Mutating an antibody Fv against an Acinetobacter DUF551 protein

The target, whose residues carry no prefix below, was a DUF551 domain-containing protein from Acinetobacter, or possibly one domain of it: MAEWISVKDELPNSDDPVLIKTSRNKIYSAYLDLEHVYEDDSVWKRTWLSNLNSAEIANYLDECEEIIQWSSMPK

The starting Fv, numbered sequentially along its heavy (H:) and light (L:) chains, was: VH: EVQLVQSGAEVKKPGASVKVSCKASGYTFTNHLMYWVRQAPGQGLEWIGEIDPENGKTNFNEKFKSRATLTVDTSTSTAYLELSSLRSEDTAVYYCARGRSMRYWGQGTLVTVSS VL: DIQMTQSPSSLSASVGDRVTITCKASQNVNTRLAWFQQKPGKAPKGLIRSAKYLHSGVPSRFSGSGSGTDFTLTISSLQPEDFATYYCQQSYSLPKTFGQGTKVEIK

Predicted complex (target, then binder):
């Protein structure tokens, strides 16, 4: 059984493909695009992108719908 | 669809400045860094720097840091590169590109610096 | 600065050939390595992110591998539209740097 991790608790590694779950229980195949300042290793931007077409996942979401969890891709 | 449309070619004399625009569409402008890259004729690609459109923060290649200015206008979803104190070796095609993966590129802007 | 060295600098190949291009970083760049294609007179186009993940719409004959310092781009069966110059780029450390390019020409 895949373990779902809250995005409030932990984010996946940048670029790694994952499954994400929304507040309306929709599931997408996605990756997190993290841009960071290399000098201090801080994260500047977080954008969830579809593994299928690199479209922003937000384009598929309803108003007030949020990405709440993620899980590693099944083997 | 993601598009990056750049301003037209420029001819400048040494010592002048140039400002290249890059108008973005098809995505949330403030969600992604905008990168600037140049390519001298017959040469490879050189990273100039990047800007976060949400807050205006920048990172630069030190080679350009004293002469390059990156700005955005979020109301028009447009990024700008200004390069001052131009020299003949600054002759190149200048590109904008979206995000670290740089999947999407503008069409390029030729800047020619000659006396 | 991290130097990115591509091999070969150019090659000639026929349609249907398997083409392999290598990219070597002077320091560890983990998997922060992208591949780009550029045709004459055109802007570069992203092919691969994070060493091995194809962007959508990129034909499956393209593949990437590697981590650390040694990376490869492979075209399993070269097509007429694949004659171009290919660049690798690291985004692990500032300044971000590109390889010098590999020109793939028709034999």
């Amino acid at each position: 059984m895949a373990e779902w991790i809250s995005v409030k608790d932990e984010l996946p590694n940048s670029d790694d493909p994952v499954l994400i779950k929304t507040s309306r229980n929709k599931i997408y195949s996605a990756y997190l695009d993290l841009e960071h300042v290399y000098e201090d290793d801080s994260v500047w931007k977080r954008t969830w992108l579809s593994n299928l077409n690199s479209a922003e996942i937000a384009n598929y979401l309803d108003e007030c719908e949020e990405i709440i969890q993620w899980s590693s891709m099944p083997k | 669809e993601v598009q990056l449309v750049q301003s037209g070619a420029e001819v400048k004399k040494p010592g002048a400045s140039v400002k290249v625009s890059c108008k973005a569409s098809g995505y949330t402008f403030t969600n992604h860094l905008m990168y600037w890259v140049r390519q001298a004729p017959g040469q490879g690609l050189e990273w100039i720097g990047e800007i976060d459109p949400e807050n205006g923060k920048t990172n630069f290649n030190e080679k350009f840091k004293s002469r390059a200015t990156l700005t955005v206008d979020t109301s028009t979803s447009t990024a700008y590169l200004e390069l001052s104190s131009l020299r003949s070796e600054d002759t190149a095609v200048y590109y904008c590109a979206r995000g670290r993966s740089m999947r999407y590129w503008g069409q390029g802007t030729l800047v020619t610096v000659s006396s | 600065d991290i130097q990115m060295t591509q091999s070969p600098s150019s090659l000639s190949a026929s349609v249907g050939d398997r083409v392999t291009i290598t990219c070597k970083a002077s320091q560890n760049v983990n998997t922060r390595l992208a591949w780009f294609q550029q045709k004459p007179g055109k802007a570069p186009k992203g092919l691969i992110r994070s060493a091995k993940y194809l962007h959508s719409g990129v034909p499956s004959r393209f593949s990437g591998s590697g981590s650390g310092t040694d990376f490869t781009l492979t075209i399993s069966s070269l097509q007429p539209e694949d004659f171009a110059t290919y660049y690798c780029q690291q985004s692990y450390s500032l300044p971000k740097t590109f390889g010098q390019g590999t020109k793939v020409e028709i034999k």

All structures and binding effects came from computed models of the interface, and none was measured.

The first candidate, H:p.Thr30Gly/H:p.Asn59Gln/L:p.Ser56Trp, left predicted binding essentially unchanged. In CDR-H1, glycine kept the hydrogen bond to Lys45, which needed only the binder's backbone. The CDR-H2 glutamine lay against Trp44 as asparagine had. The CDR-L2 tryptophan retained contact with Asn53 and reached Leu52, while H:His32 lost Leu49. The starting design remained the parent.

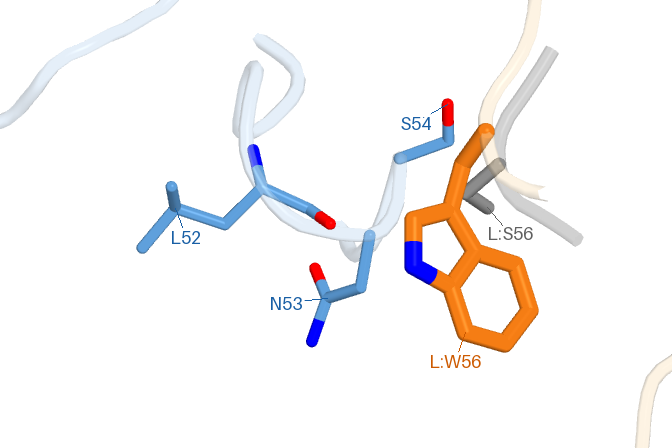
L:p.Ser56Trp beside target Leu52, Asn53 and Ser54, with the old side chain gray, the new one orange and the target's residues blue. Each close-up shows one of several predicted models, with close polar atoms joined by dashes; a bond that most other predictions lack is treated as absent in the text.

H:p.Leu33Ile/L:p.Ser50Pro/L:p.Tyr92Gly was predicted to be harmful. In the parent, H:Leu33 of CDR-H1 rested against Glu35, Trp44 and Lys45, L:Ser50 of CDR-L2 hydrogen-bonded to Asp15, and L:Tyr92 of CDR-L3 grazed Tyr38. Proline lacks serine's hydroxyl, but the candidate could not be placed reliably, so the cause stayed uncertain.

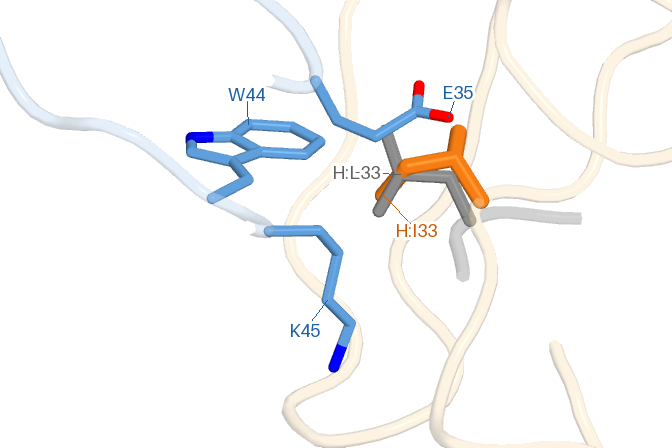
H:p.Leu33Ile with target Glu35, Trp44 and Lys45.

With H:p.Tyr27Trp/L:p.Arg49Met, the modelled interaction got weaker. H:Tyr27 of CDR-H1 had only brushed Glu56, whereas framework residue L:Arg49 had bonded to both the carboxylate and backbone of Asp15 and leaned on Tyr31. Neutral methionine cannot form that salt bridge, a plausible cost, although no dependable pose emerged.

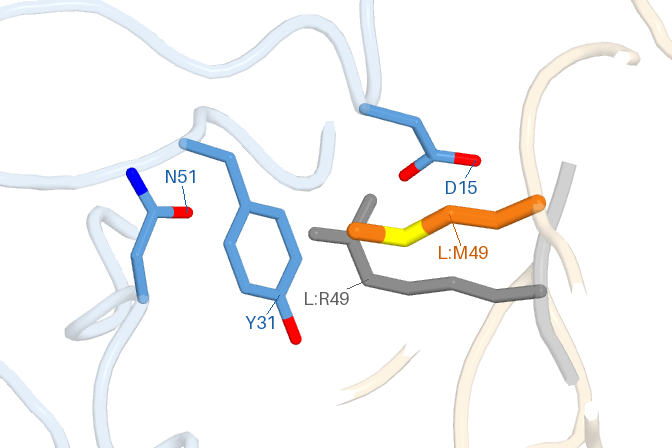
L:p.Arg49Met with target Asp15, Tyr31 and Asn51.

Predicted binding was improved by H:p.Arg103Gly/L:p.Ser91Asp. The contacts did not explain why: CDR-H3 gave up the arginine's hydrogen bond to Ser54, position 91 of CDR-L3 went from a backbone hydrogen bond with Tyr38 to a glancing touch, and H:Asn59 left Trp44. This candidate became the parent.

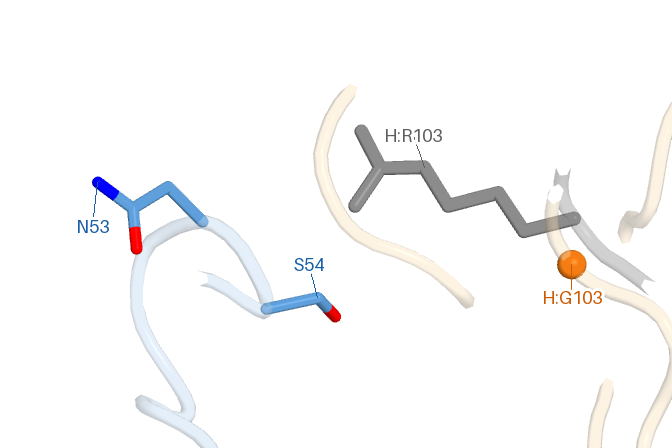
H:p.Arg103Gly with target Asn53 and Ser54.

H:p.Asn55Asp/H:p.Gly99Pro/L:p.His55Gln was predicted to be harmless, with no clear gain. Neither position 55, in CDR-H2 or CDR-L2, held the target before or after, and the CDR-H3 proline lost glycine's faint contact with Asp33 and Glu35. The pose shifted, taking H:Leu33, H:Asp52 and H:Lys57 off Trp44 and bringing H:Lys57 onto Val37 and Tyr38. The parent was retained.

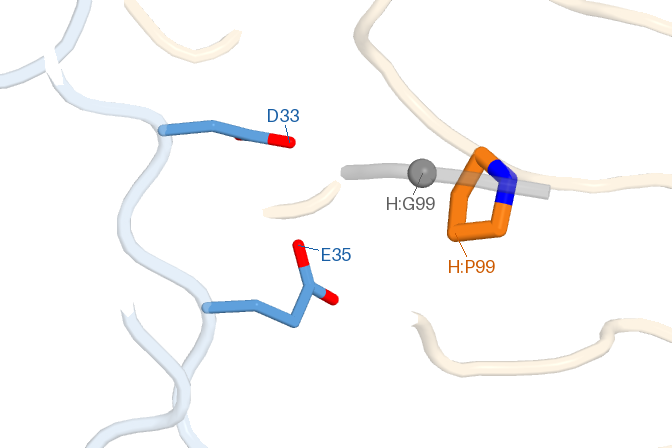
H:p.Gly99Pro with target Asp33 and Glu35.

H:p.Gly99Pro/H:p.Arg100Leu/L:p.Asp91Ser reduced predicted binding. H:Arg100 of CDR-H3 had hydrogen-bonded to the Leu34 backbone and, through its own backbone, to Glu35; leucine merely skimmed Asp33 and Glu35. H:Pro99 and the restored L:Ser91 made no lasting contact, and H:Leu33 lost its backbone bond to Glu35. A new salt bridge from L:Lys96 to Glu35 apparently did not compensate.

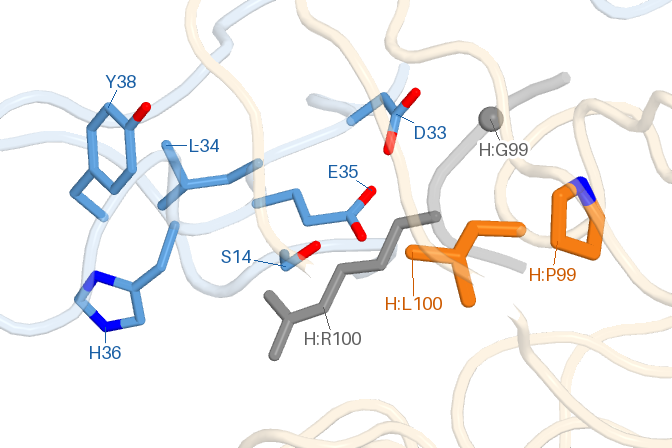
H:p.Arg100Leu and H:p.Gly99Pro with target Ser14, Asp33, Leu34, Glu35, His36 and Tyr38.

The CDR-H3 pair H:p.Arg100Leu/H:p.Met102Val weakened the modelled interaction. Leucine kept none of the arginine's bonds, and valine, replacing a methionine without steady contacts, only grazed Tyr31 and Leu49. H:Tyr35 also lost its hydrogen bond to Glu35, so the cost in this parent may have come from leaving that carboxylate short of partners.

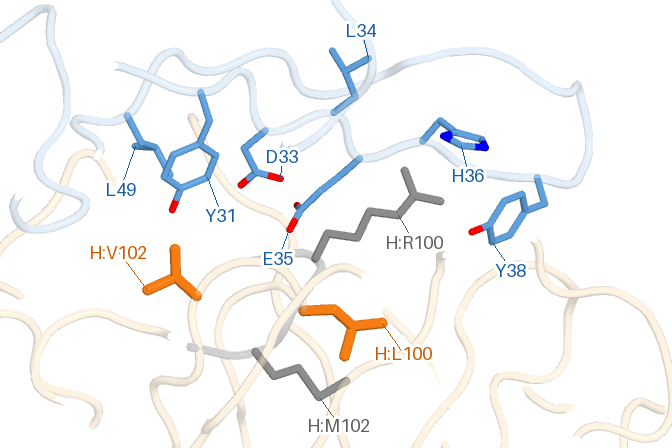
H:p.Arg100Leu and H:p.Met102Val with target Tyr31, Asp33, Leu34, Glu35, His36, Tyr38 and Leu49.

For L:p.Arg32Tyr/L:p.Arg49Phe/L:p.Leu94Gly, predicted binding was sharply reduced. L:Arg32 of CDR-L1 and L:Arg49 had both formed salt bridges with Asp15, and L:Leu94 of CDR-L3 had rested on Tyr38. The model found no trustworthy pose, but uncharged rings could not replace those salt bridges, and glycine offered no side chain for packing.

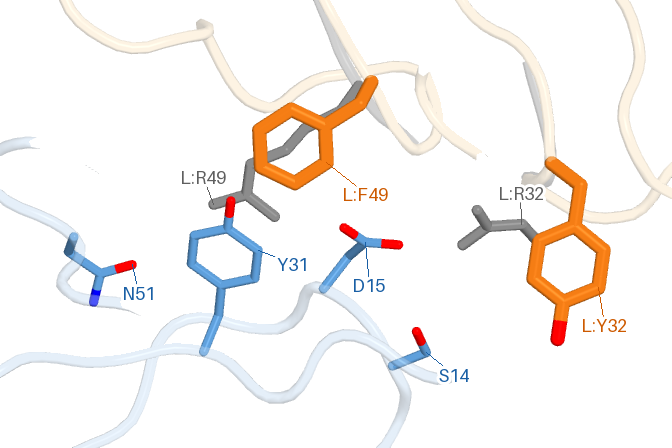
L:p.Arg49Phe and L:p.Arg32Tyr laid onto the parent's pose, with target Ser14, Asp15, Tyr31 and Asn51.

H:p.Leu33Phe/H:p.Lys57Asn was predicted to be very harmful. Phenylalanine still met Glu35 and Lys45, but exchanged Trp44 for Val37 and lost the backbone hydrogen bond to Glu35. In CDR-H2, the shorter asparagine lost lysine's contact with Trp44, and H:Asp52 left that ring too. The larger residue at 33 may have fitted poorly, though its effect was not isolated.

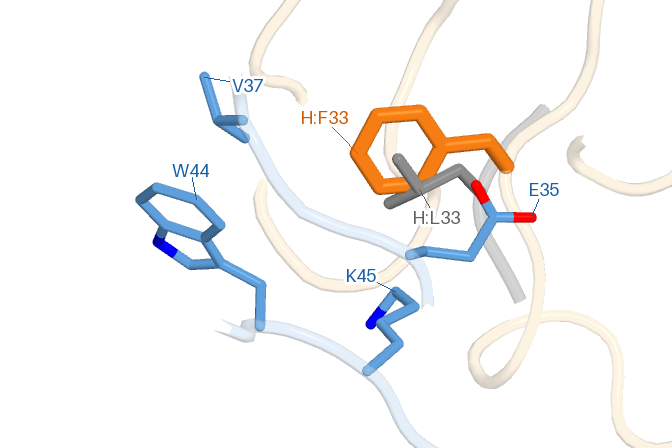
H:p.Leu33Phe with target Glu35, Val37, Trp44 and Lys45.

The modelled interaction was weaker with H:p.Leu33His/H:p.Tyr35His/L:p.Ser50Arg. Both CDR-H1 histidines hydrogen-bonded to Glu35, as H:Tyr35 had, and the new arginine extended serine's Asp15 contact to Asn13, Ser14 and a salt bridge with Asp16. However, heavy positions 33, 52 and 57 all lost Trp44, and H:Glu50 came close to Glu35, where repulsion may have offset the polar gains.

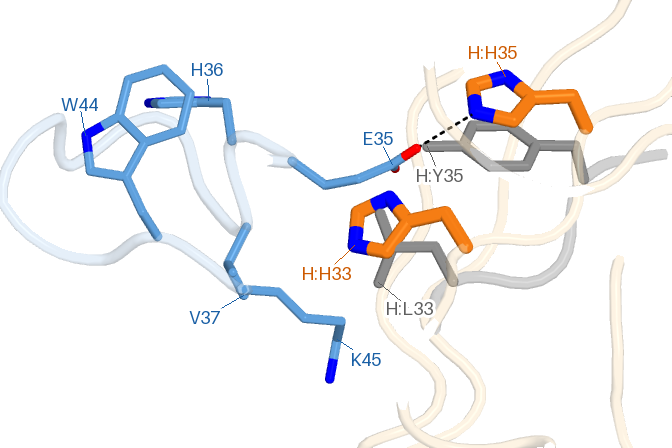
H:p.Leu33His and H:p.Tyr35His with target Glu35, His36, Val37, Trp44 and Lys45.

H:p.Asn55Asp/H:p.Gly99Pro/L:p.Pro95Val was predicted to be helpful. The pose shifted, and H:Asp55, unlike the asparagine before it, accepted a hydrogen bond from Tyr38, as did H:Asp52. H:Leu33 moved from Trp44 to Val37, H:Asn31 bonded to Glu56, and H:Tyr35 let go of Glu35. Neither H:Pro99 nor L:Val95 of CDR-L3 engaged the target. The same heavy-chain pair had been neutral alongside L:p.His55Gln, so the accompanying light-chain mutation seemed to matter, perhaps through loop shape. This became the parent.

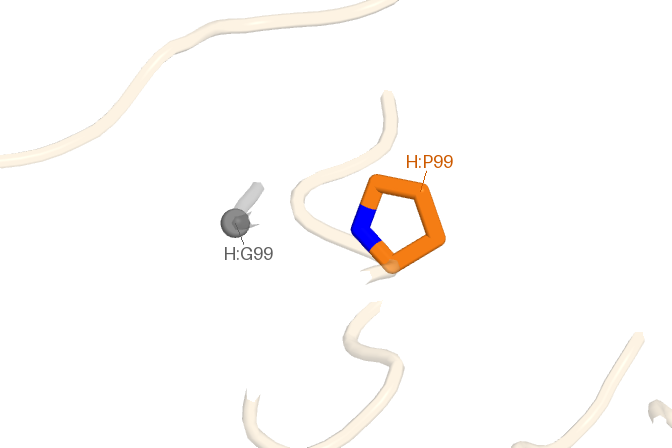
H:p.Gly99Pro with the old binder laid onto the new pose and no target residue near enough to draw.

Predicted binding fell steeply with H:p.Asp55Thr/H:p.Arg100Leu/L:p.Arg32Trp. Both H:Asp52 and position 55 lost their hydrogen bonds to Tyr38. Leucine dropped H:Arg100's contacts, which in this parent included salt bridges to Asp15 and Asp33. Tryptophan lay against Ser14, Leu34 and Trp44 without L:Arg32's hydrogen bonds to the first two, and CDR-L3 lost contacts with His36. The combined polar losses probably outweighed H:His32's new bonds to Asp33 and Glu35.

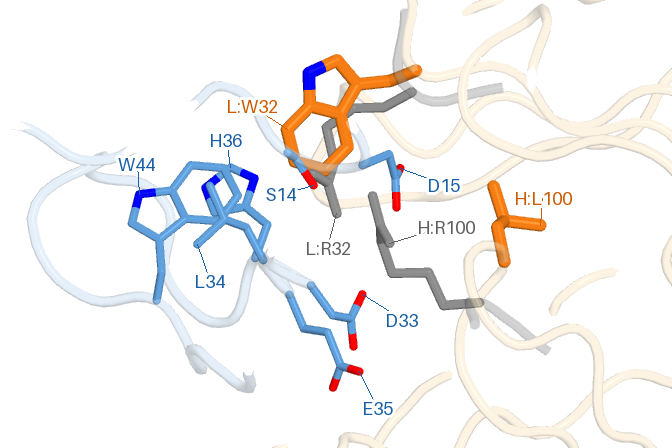
L:p.Arg32Trp and H:p.Arg100Leu with target Ser14, Asp15, Asp33, Leu34, Glu35, His36 and Trp44.

H:p.Leu33Tyr/H:p.Asp52Asn/H:p.Lys57Arg made the modelled interaction much weaker. In a shifted pose, tyrosine reached His36, Tyr38 and Trp44 but lost Val37, Lys45 and the backbone bond to Glu35. Neutral H:Asn52 lay on Trp44, without aspartate's Lys45 salt bridge or Tyr38 hydrogen bond. H:Arg57 left Val37 and Tyr38 to pair with Glu39. CDR-H1 also lost its backbone bonds to Lys45 and Thr47, suggesting that it had been dislodged from this strand.

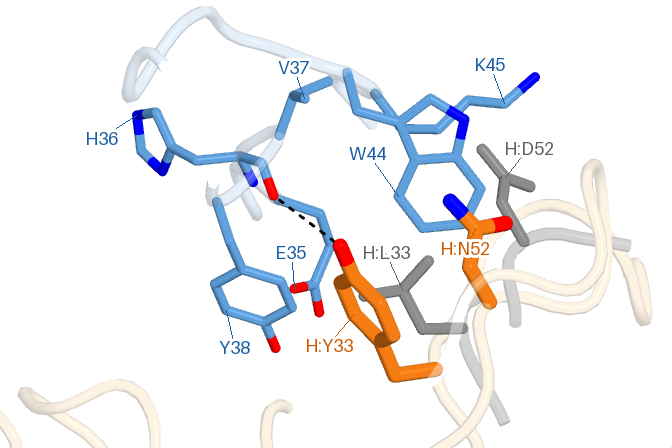
H:p.Leu33Tyr and H:p.Asp52Asn with target Glu35, His36, Val37, Tyr38, Trp44 and Lys45.

The prediction for H:p.Ser101Asn/L:p.Tyr92Ile/L:p.Ser93Gly was reduced binding. In CDR-H3, asparagine turned serine's faint contacts into a hydrogen bond with Asp33 and packing against Leu49. In CDR-L3, position 92 kept its backbone bond to His36, and position 93 still brushed that residue. Nothing in these contacts accounted for the decline.

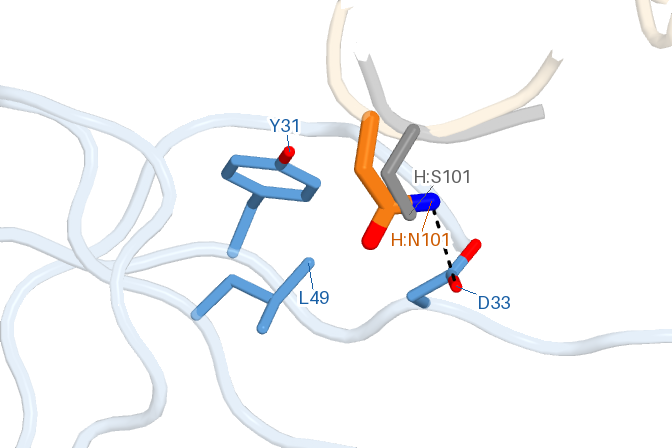
H:p.Ser101Asn with target Tyr31, Asp33 and Leu49.

H:p.Asp55Asn/H:p.Arg100Leu/L:p.Val95Pro was predicted to be strongly harmful. It restored two starting residues, neither of which engaged the target, and again removed H:Arg100's contacts. Both heavy positions 52 and 55 lost their Tyr38 bonds, H:Asn31 lost its backbone bond to Thr47, and H:Leu33 and H:Asp52 returned to Trp44. The arrangement around Tyr38 appeared to have come undone.

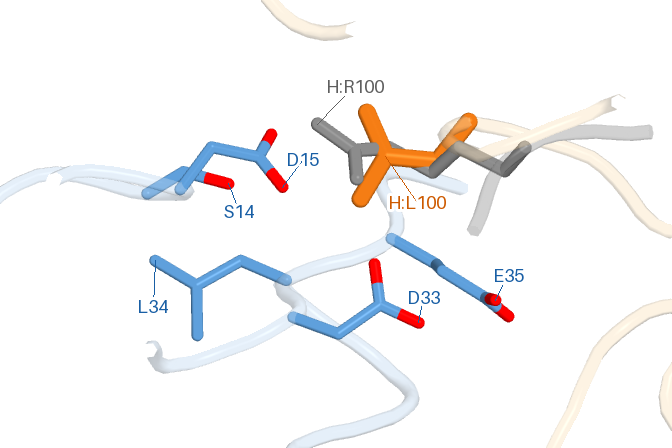
H:p.Arg100Leu with target Ser14, Asp15, Asp33, Leu34 and Glu35.

With H:p.Arg100Leu/H:p.Met102Val/L:p.Asn30Asp, the modelled interaction got stronger. Leucine again forfeited the arginine's contacts, valine lay against Ser54 as methionine had, and position 30 of CDR-L1 stayed off the target. Some light-chain contacts with Ser14 and Asp15 were lost, but H:His32 bonded to Glu35, H:Pro99 settled against it, and the H:Ser101 backbone bonded to Tyr31. The same CDR-H3 pair had been harmful in the modelling of an earlier parent. The intact Tyr38 bonds may have made the arginine dispensable here, though a contribution from L:Asp30 could not be excluded. This candidate was kept.

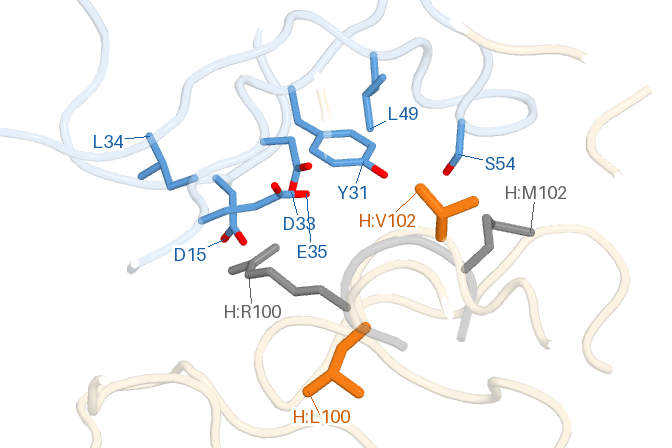
H:p.Arg100Leu and H:p.Met102Val with target Asp15, Tyr31, Asp33, Leu34, Glu35, Leu49 and Ser54.

That candidate was the best overall, with a confidently modelled interface and predicted binding far above that of the start. It carried H:p.Asn55Asp/H:p.Gly99Pro/H:p.Arg100Leu/H:p.Met102Val/H:p.Arg103Gly and L:p.Asn30Asp/L:p.Ser91Asp/L:p.Pro95Val.

Its sequence was: VH: EVQLVQSGAEVKKPGASVKVSCKASGYTFTNHLMYWVRQAPGQGLEWIGEIDPEDGKTNFNEKFKSRATLTVDTSTSTAYLELSSLRSEDTAVYYCARPLSVGYWGQGTLVTVSS VL: DIQMTQSPSSLSASVGDRVTITCKASQNVDTRLAWFQQKPGKAPKGLIRSAKYLHSGVPSRFSGSGSGTDFTLTISSLQPEDFATYYCQQDYSLVKTFGQGTKVEIK

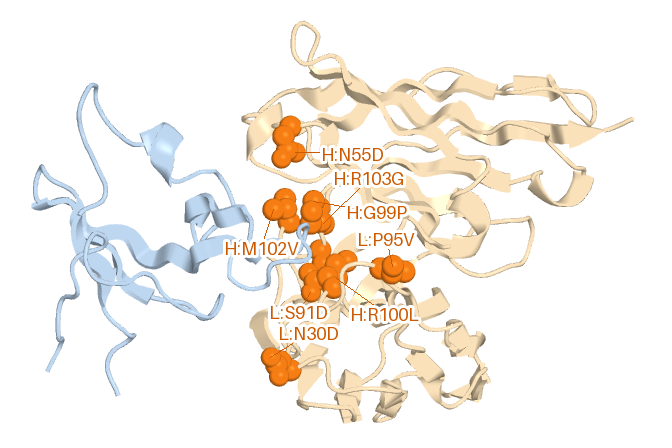
The whole final complex, with the target pale blue, the binder pale orange and side chains differing from the start as orange spheres.

For this target, the predictions favored CDR-H1 backbone bonds to Glu35, Lys45 and Thr47, with polar side chains at H:Thr28, H:Asn31 and H:His32 facing Glu56, and a medium-sized aliphatic residue, H:Leu33, among Glu35, Val37 and Lys45. In CDR-H2 they favored carboxylates: H:Asp52 and H:Glu54 for Lys45, and H:Asp52 and H:Asp55 for Tyr38. The acidic Asp15 loop was suited by positive L:Arg32 and L:Arg49 and the hydroxyls of L:Ser50 and L:Tyr53, while H:Lys57 and L:Leu94 covered Val37 and Tyr38.

The predictions argued against rings at heavy position 33, removing either of those light-chain arginines, and neutralizing H:Asp52 or H:Asp55, although each was tested only alongside other mutations. Leucine at heavy position 100 was favored only in a candidate that kept the Tyr38 bonds, and extra contacts alone did not ensure better predicted binding.